Designing a nanobody against Intraflagellar transport 80

The target is Intraflagellar transport 80, from Deuterostomia: MRLKISLLKEPKHQELVSCVGWTNAEELYSCSDDHQIVRWNLLTSETSQIVKLSDDIYPIDLHWFPKSLGTRKQTQAESFVLTSSDGKFHLISKLGRVEKSVEAHCGAVLAGRWNYEGTALVTVGEDGQVKIWSKTGMLRSTLAQQGIPVYSVAWDPDSEKVLYTAGKQLIIKPLQPNAKVLQWKAHDGIILKVDWNSVNDLILSAGEDCKYKVWDSYGRLLYNSQPHEHPITSVAWAPDGELFAVGSFHTLRLCDKTGVS

The starting nanobody, numbered sequentially along its chain: QVQLQESGGGLVQPGGSLRLSCAASGFDFRLSALNWVRQAPGEGREWVSSIGISGAYIYYADSVKGRFTIARDNVKNTLYLLMDSLKSDDTAVYYCARSLGFDPRDLSDYDSWGQGTQVTVSS

The predicted pose of the binder on its target:
Amino acid sequence: MRLKISLLKEPKHQELVSCVGWTNAEELYSCSDDHQIVRWNLLTSETSQIVKLSDDIYPIDLHWFPKSLGTRKQTQAESFVLTSSDGKFHLISKLGRVEKSVEAHCGAVLAGRWNYEGTALVTVGEDGQVKIWSKTGMLRSTLAQQGIPVYSVAWDPDSEKVLYTAGKQLIIKPLQPNAKVLQWKAHDGIILKVDWNSVNDLILSAGEDCKYKVWDSYGRLLYNSQPHEHPITSVAWAPDGELFAVGSFHTLRLCDKTGVS
Amino acid sequence: QVQLQESGGGLVQPGGSLRLSCAASGFDFRLSALNWVRQAPGEGREWVSSIGISGAYIYYADSVKGRFTIARDNVKNTLYLLMDSLKSDDTAVYYCARSLGFDPRDLSDYDSWGQGTQVTVSS
Repeated sequence: MRLKISLLKEPKHQELVSCVGWTNAEELYSCSDDHQIVRWNLLTSETSQIVKLSDDIYPIDLHWFPKSLGTRKQTQAESFVLTSSDGKFHLISKLGRVEKSVEAHCGAVLAGRWNYEGTALVTVGEDGQVKIWSKTGMLRSTLAQQGIPVYSVAWDPDSEKVLYTAGKQLIIKPLQPNAKVLQWKAHDGIILKVDWNSVNDLILSAGEDCKYKVWDSYGRLLYNSQPHEHPITSVAWAPDGELFAVGSFHTLRLCDKTGVS
Repeated sequence: QVQLQESGGGLVQPGGSLRLSCAASGFDFRLSALNWVRQAPGEGREWVSSIGISGAYIYYADSVKGRFTIARDNVKNTLYLLMDSLKSDDTAVYYCARSLGFDPRDLSDYDSWGQGTQVTVSS
């Protein structure tokens, strides 16, 4: 199945769209410099504004706090982290109230991700740092320091390791200090986005070589796309791990977990 | 394909001012660190200034510090260089460029260059 989101150019953001993500298999969110967060229903093609942010927040990345399944009654995400270009991340309620702002990085905070249990947040930034935070925004550790910007980050399914970008390379670094670090050249250009799905245990990567790739948790290549016309700026697994989305200028494609679109 | 196009150069008297612009396309401008580099007649290329993704990391060569201001407009995908108190030794072709490396002064790591715009400061 192929899906093109040509409507992202027009209806709900008045300025440049800065981030896109999934809430579930049927819904996407987007945010932009117009200080809006918009929900897209993929089944109905309907959109709605969820949140209007204050004018002093310039979003780069957004990630919803994971919903609890076990003994809890929660059925929807109620809060999210928003990273911004001014070195802060913000913990924001579903109604748009900023509950906490944290000065996290020198330069832009390029990505932020909750682990699947909702016990920790990882952030990465222009300053090359990979930082681990508590649920409430308190710094726990600095996991890594790169000499270049880190553009994207993901947790493994067990919340024991962090995948992050380093130029053309991917790095998987365990939280335990003496455990083996896995590092490999994954692309022929700067890697812009990664995602690691907790259901299928597969890794997506994409970037400026205009390709997306699928890897196993050991860094073994499973799928290598043909080059696209433009750099790939967004990849995301659907929550169930059966599909993923690939975004480039003005296009969005859905692919099955083997990379076939 | 990365495209960078400079404009705003010209002839100016010493002590004058110019604003250079660089229109960018073909990449995510908001996620790129960007640079101004100049080449005086008969000289090699000289790094002038750099601005990071957020605008929080701004660097200037010592020869222009205090006189030049780099800025970016992520809505218009445009890089600027505001040049004040111009001197005759600022005469050069000015390039907008992107580096893939750590050190913006290492010009061998630059992957994309504009065509350049001529700035002439005549006494």

Nothing here is measured in a lab; every structure and outcome is a computed prediction.

Round 1. Is predicted binding to the target preserved in the nanobody's L31P+G52L variant?

Prediction: No, it's reduced. In the starting design, L31 in CDR1 makes a backbone hydrogen bond to target Y151, and G52 in CDR2 just grazes target E126. The variant cannot be placed on the target reliably, so its contacts are unknown. Proline may disturb the CDR1 backbone, and leucine may sit poorly beside an acid, but the two effects cannot be separated. The start remains the working design.

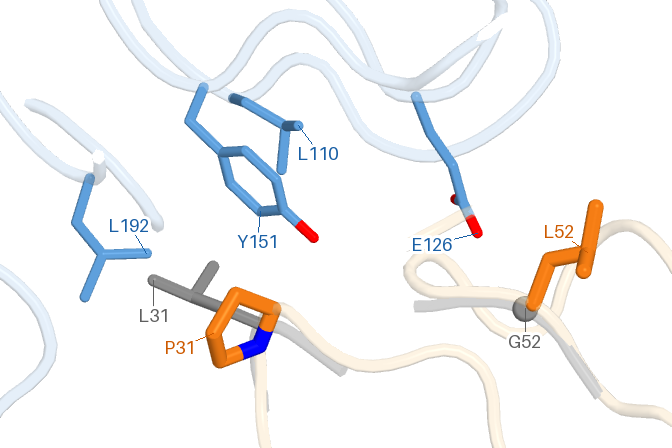
L31P+G52L laid onto the earlier pose, with old side chains gray, new ones orange, and target L110, E126, Y151 and L192 blue. Each close-up shows one of several predicted models, with close polar atoms joined by dashes; a bond that most other predictions lack is treated as absent in the text.

Round 2. Does the G52I variant represent an improvement in modelled binding?

Prediction: No, a regression. Glycine lies at the edge of target E126, and with isoleucine in its place no trustworthy pose emerges. A stiff, branched, nonpolar side chain is plausibly a poor neighbour for that charged loop residue. The substitution is dropped.

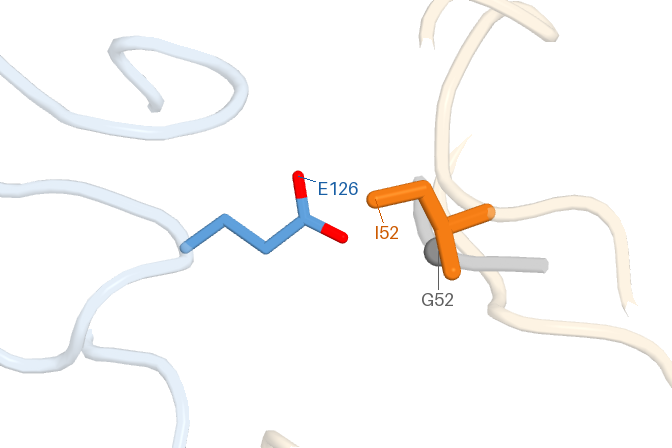
G52I beside target E126.

Round 3. Is D28L+G101A harmful or helpful to the complex?

Prediction: Helpful. D28 in CDR1 has no consistent partner, whereas leucine rests against L192 and T233 on the target's strands. In CDR3, position 101 goes from no lasting contact to brushing target G147 and I148. Elsewhere, binder R30 gains a hydrogen bond to the backbone of target P59 and binder F102 meets target D127, while binder S54 leaves target S85. The new hydrophobic contact is a likely contributor, though neither substitution is tested alone. Both enter the working design.

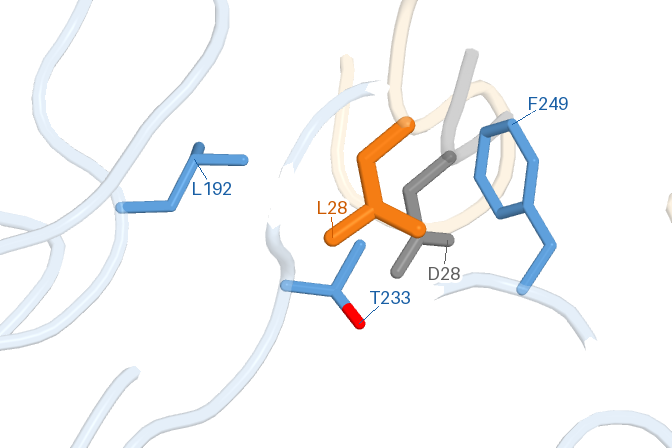
D28L with target L192, T233 and F249.

Round 4. Would Y57W be a gain or a loss for predicted binding?

Prediction: Neither one. In the working design, Y57 in CDR2 hydrogen bonds to the backbone of target D86 and lies against G107. Tryptophan gives up that bond and covers target C106 and G107, so the broader ring may roughly repay the lost polar contact. Y57 stays.

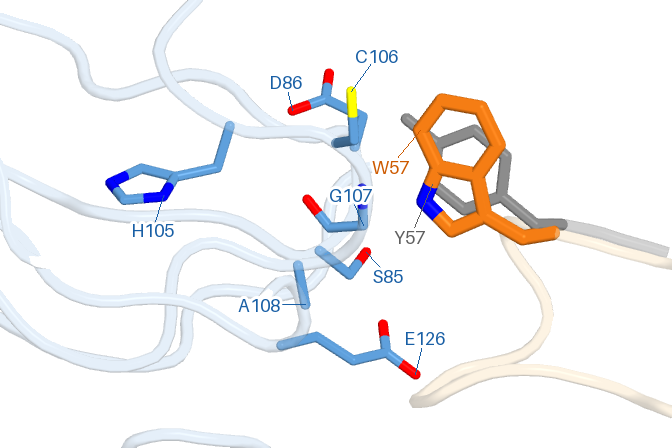
Y57W among target S85, D86, H105 to A108 and E126.

Round 5. How does the A56R variant stack up against the working design on computed binding?

Prediction: Roughly level. A56 in CDR2 only skims target S85. Arginine reaches target D86, and binder S54 regains its contact with S85. No salt bridge appears despite the opposite charges, and the added contact may be too small to offset restraining a long side chain. Alanine is kept.

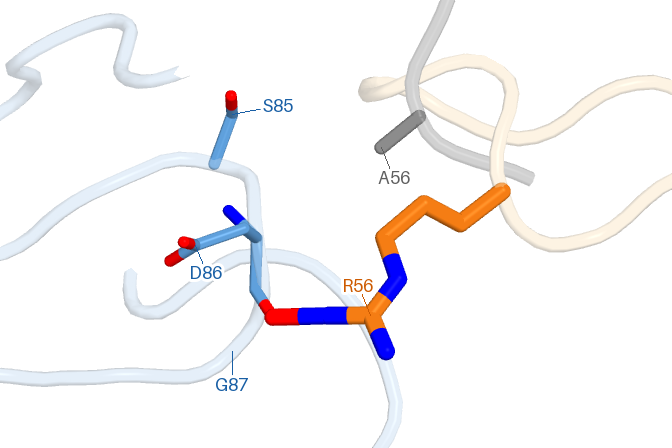
A56R near target S85, D86 and G87.

Round 6. True or false: compared with the working design, L100V changes predicted binding very little.

Prediction: True. L100 in CDR3 leans on target I190, while the shorter valine loses that contact and lightly touches I148 and P149. This suggests that the position tolerates a smaller aliphatic side chain. The working design retains leucine.

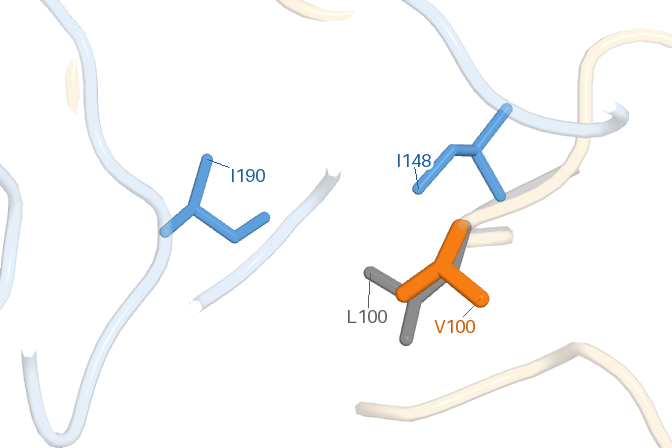
L100V with target I148 and I190.

Round 7. Is modelled binding preserved in the R98K+A101D variant?

Prediction: Yes, essentially preserved. Lysine at CDR3 position 98 keeps the salt bridge that arginine makes with target E208, so a positive charge may be all that is needed there. Aspartate at 101, like alanine, stays on the fringe of target I148. Binder R30 loses its contacts with target D33 and P59, and binder F102 its contact with D127, at no evident net cost. Neither substitution is adopted.

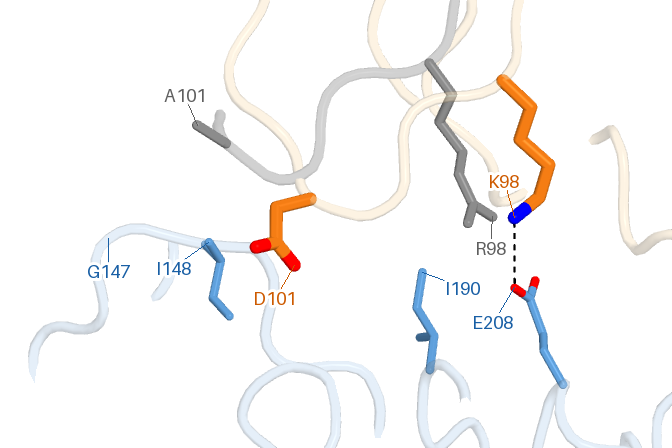
R98K+A101D with target G147, I148, I190 and E208.

Round 8. Does the G52K variant represent an improvement in predicted binding?

Prediction: Yes, an improvement. Where glycine hardly reaches target E126, lysine lies against it. Binder S54 picks up target S85, while binder R30 and I53 lose their packing with target D33 and L110, respectively. Set beside the isoleucine and leucine variants, this suggests that position 52 has room for a flexible, positive side chain that complements the acid, although no salt bridge is seen. G52K joins the working design.

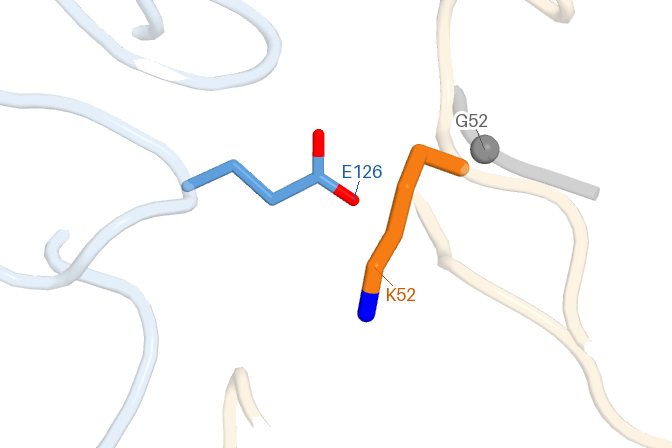
G52K beside target E126.

Round 9. Is R30F+L100Y harmful or helpful to the complex?

Prediction: Harmful, by a wide margin. Phenylalanine at CDR1 position 30 rests on target L16, as arginine now does. In CDR3, L100 lightly touches target G147, I148, P149 and I190, while tyrosine settles on I148. These contacts do not explain so large a drop. The lost charge at 30, the bulky ring at 100 or both could be responsible, and the pair is discarded.

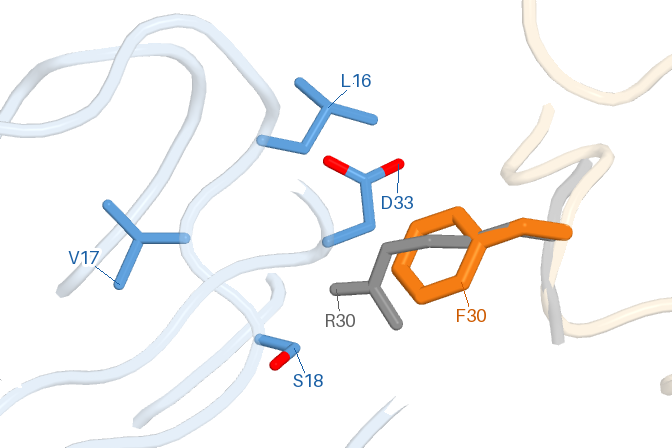
R30F near target L16, V17, S18 and D33.

Round 10. Would G26A+F102R be a gain or a loss for computed binding?

Prediction: A large loss. F102 in CDR3 sits against target C106, E126 and D127. Arginine keeps the backbone-to-backbone hydrogen bond with target G147, but trades the ring's packing for contact with G147 and a hydrogen bond to the D127 backbone. In CDR1, G26A removes a faint touch on target P231. Binder L28 and L31 also come away from target T233 and I60, and binder D111 ends up near the like-charged target E208. Losing the aromatic ring is a plausible cause, but a disturbed CDR1 may share the blame. The working design is unchanged.

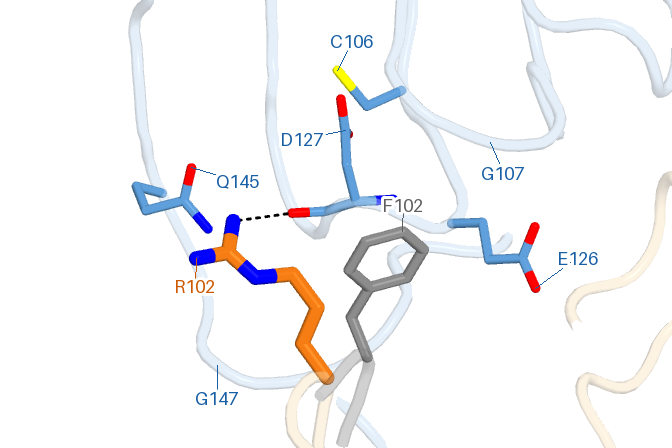
F102R among target C106, G107, E126, D127, Q145 and G147.

Round 11. How does the Y57W+I58T variant stack up against the working design on predicted binding?

Prediction: Ahead of it. Both tyrosine and tryptophan at CDR2 position 57 lie on target D86 and G107, neither residue at 58 holds a contact with the target, and binder F102 loses target C106. The contacts leave the gain unexplained. Y57W alone is neutral in round 4, but that design lacks K52, so the benefit could come from threonine, from tryptophan in its new setting, or from the pair. Both are carried forward.

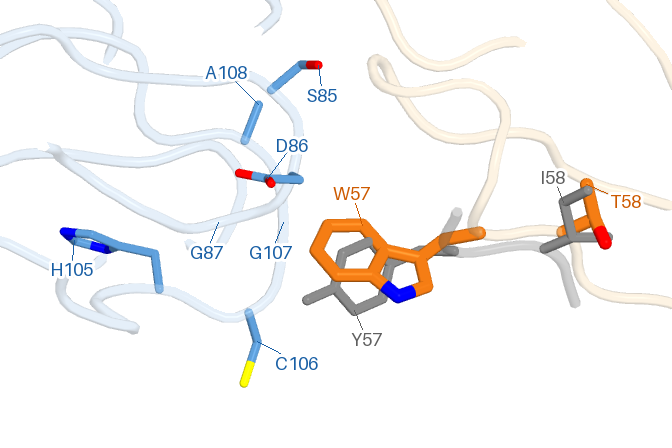
Y57W+I58T with target S85 to G87 and H105 to A108.

Round 12. True or false: compared with the working design, K52G+W57R changes modelled binding very little.

Prediction: False; it deteriorates sharply. Returning to glycine leaves position 52 only grazing target E126, and arginine at 57 keeps target G107 but loses D86. Binder F102 regains target C106, without rescuing the design. The result fits the value of lysine in round 8, and removing the ring at 57 may add to the damage. K52 and W57 stay.

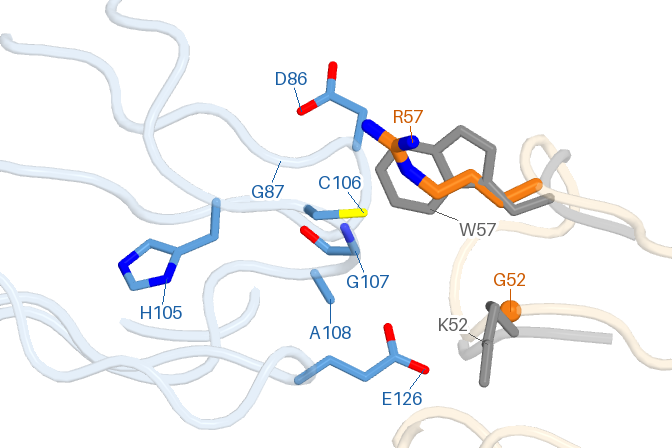
K52G+W57R with target D86, G87, H105 to A108 and E126.

Round 13. Is predicted binding preserved in the D109N variant?

Prediction: Yes, essentially preserved. Neither aspartate nor asparagine at this CDR3 position engages the target consistently, which is probably why removing the charge matters little. D109 is retained.

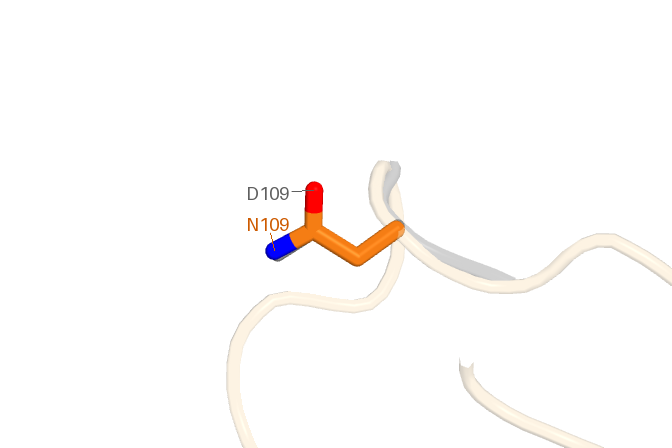
D109N, with no target residue close enough to be drawn.

Round 14. Does the R30S variant represent an improvement in computed binding?

Prediction: No, a regression. R30 in CDR1 lies against target L16, whereas the short serine only brushes D33, and nearby binder L28 loses its contact with target L192. Arginine's reach, and perhaps its charge, may help seat this stretch of CDR1. R30 is kept.

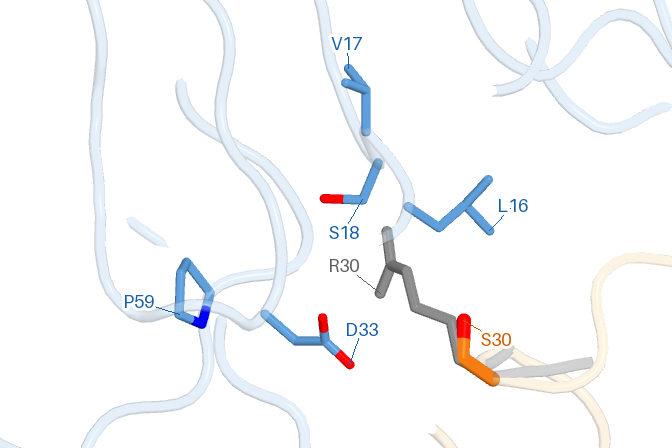
R30S near target L16, V17, S18, D33 and P59.

The best design overall is the one from round 11, which carries D28L+G52K+Y57W+I58T+G101A. Its interface is modelled with confidence, and it is predicted to bind far better than the start.

Its sequence: QVQLQESGGGLVQPGGSLRLSCAASGFLFRLSALNWVRQAPGEGREWVSSIKISGAWTYYADSVKGRFTIARDNVKNTLYLLMDSLKSDDTAVYYCARSLAFDPRDLSDYDSWGQGTQVTVSS

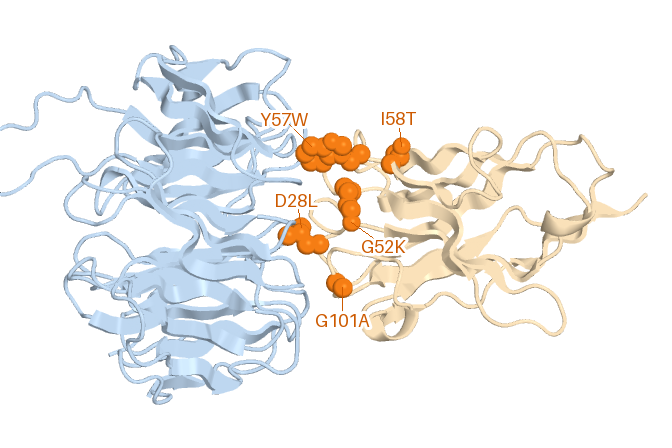
The whole final complex, with the target pale blue, the binder pale orange and the side chains that differ from the start as orange spheres.

What does this target want from a binder? In CDR1, the predictions favor a hydrophobic leucine at 28 against target L192 and T233, arginine at 30 along L16, and leucine at 31, which touches I60 and bonds through its backbone to Y151. In CDR2, they favor a flexible, positive lysine at 52 beside target E126, the one gain traced to a single substitution. Binder I53 also holds E126 and reaches A108, binder S54 meets S85, and an aromatic ring at 57 covers D86 and G107, doing best as tryptophan paired with T58. In CDR3, they favor a positive residue at 98 for target E208, a modest aliphatic one at 100 near I190, and phenylalanine at 102 against E126 and D127, its backbone bonded to G147.

The predictions argue against isoleucine or a return to glycine at 52, and against serine at 30. They also disfavor L31P+G52L and, strongly, R30F+L100Y, G26A+F102R and K52G+W57R, though the blame within each pair is unresolved. The side chains tried at 56 and 109 make little predicted difference.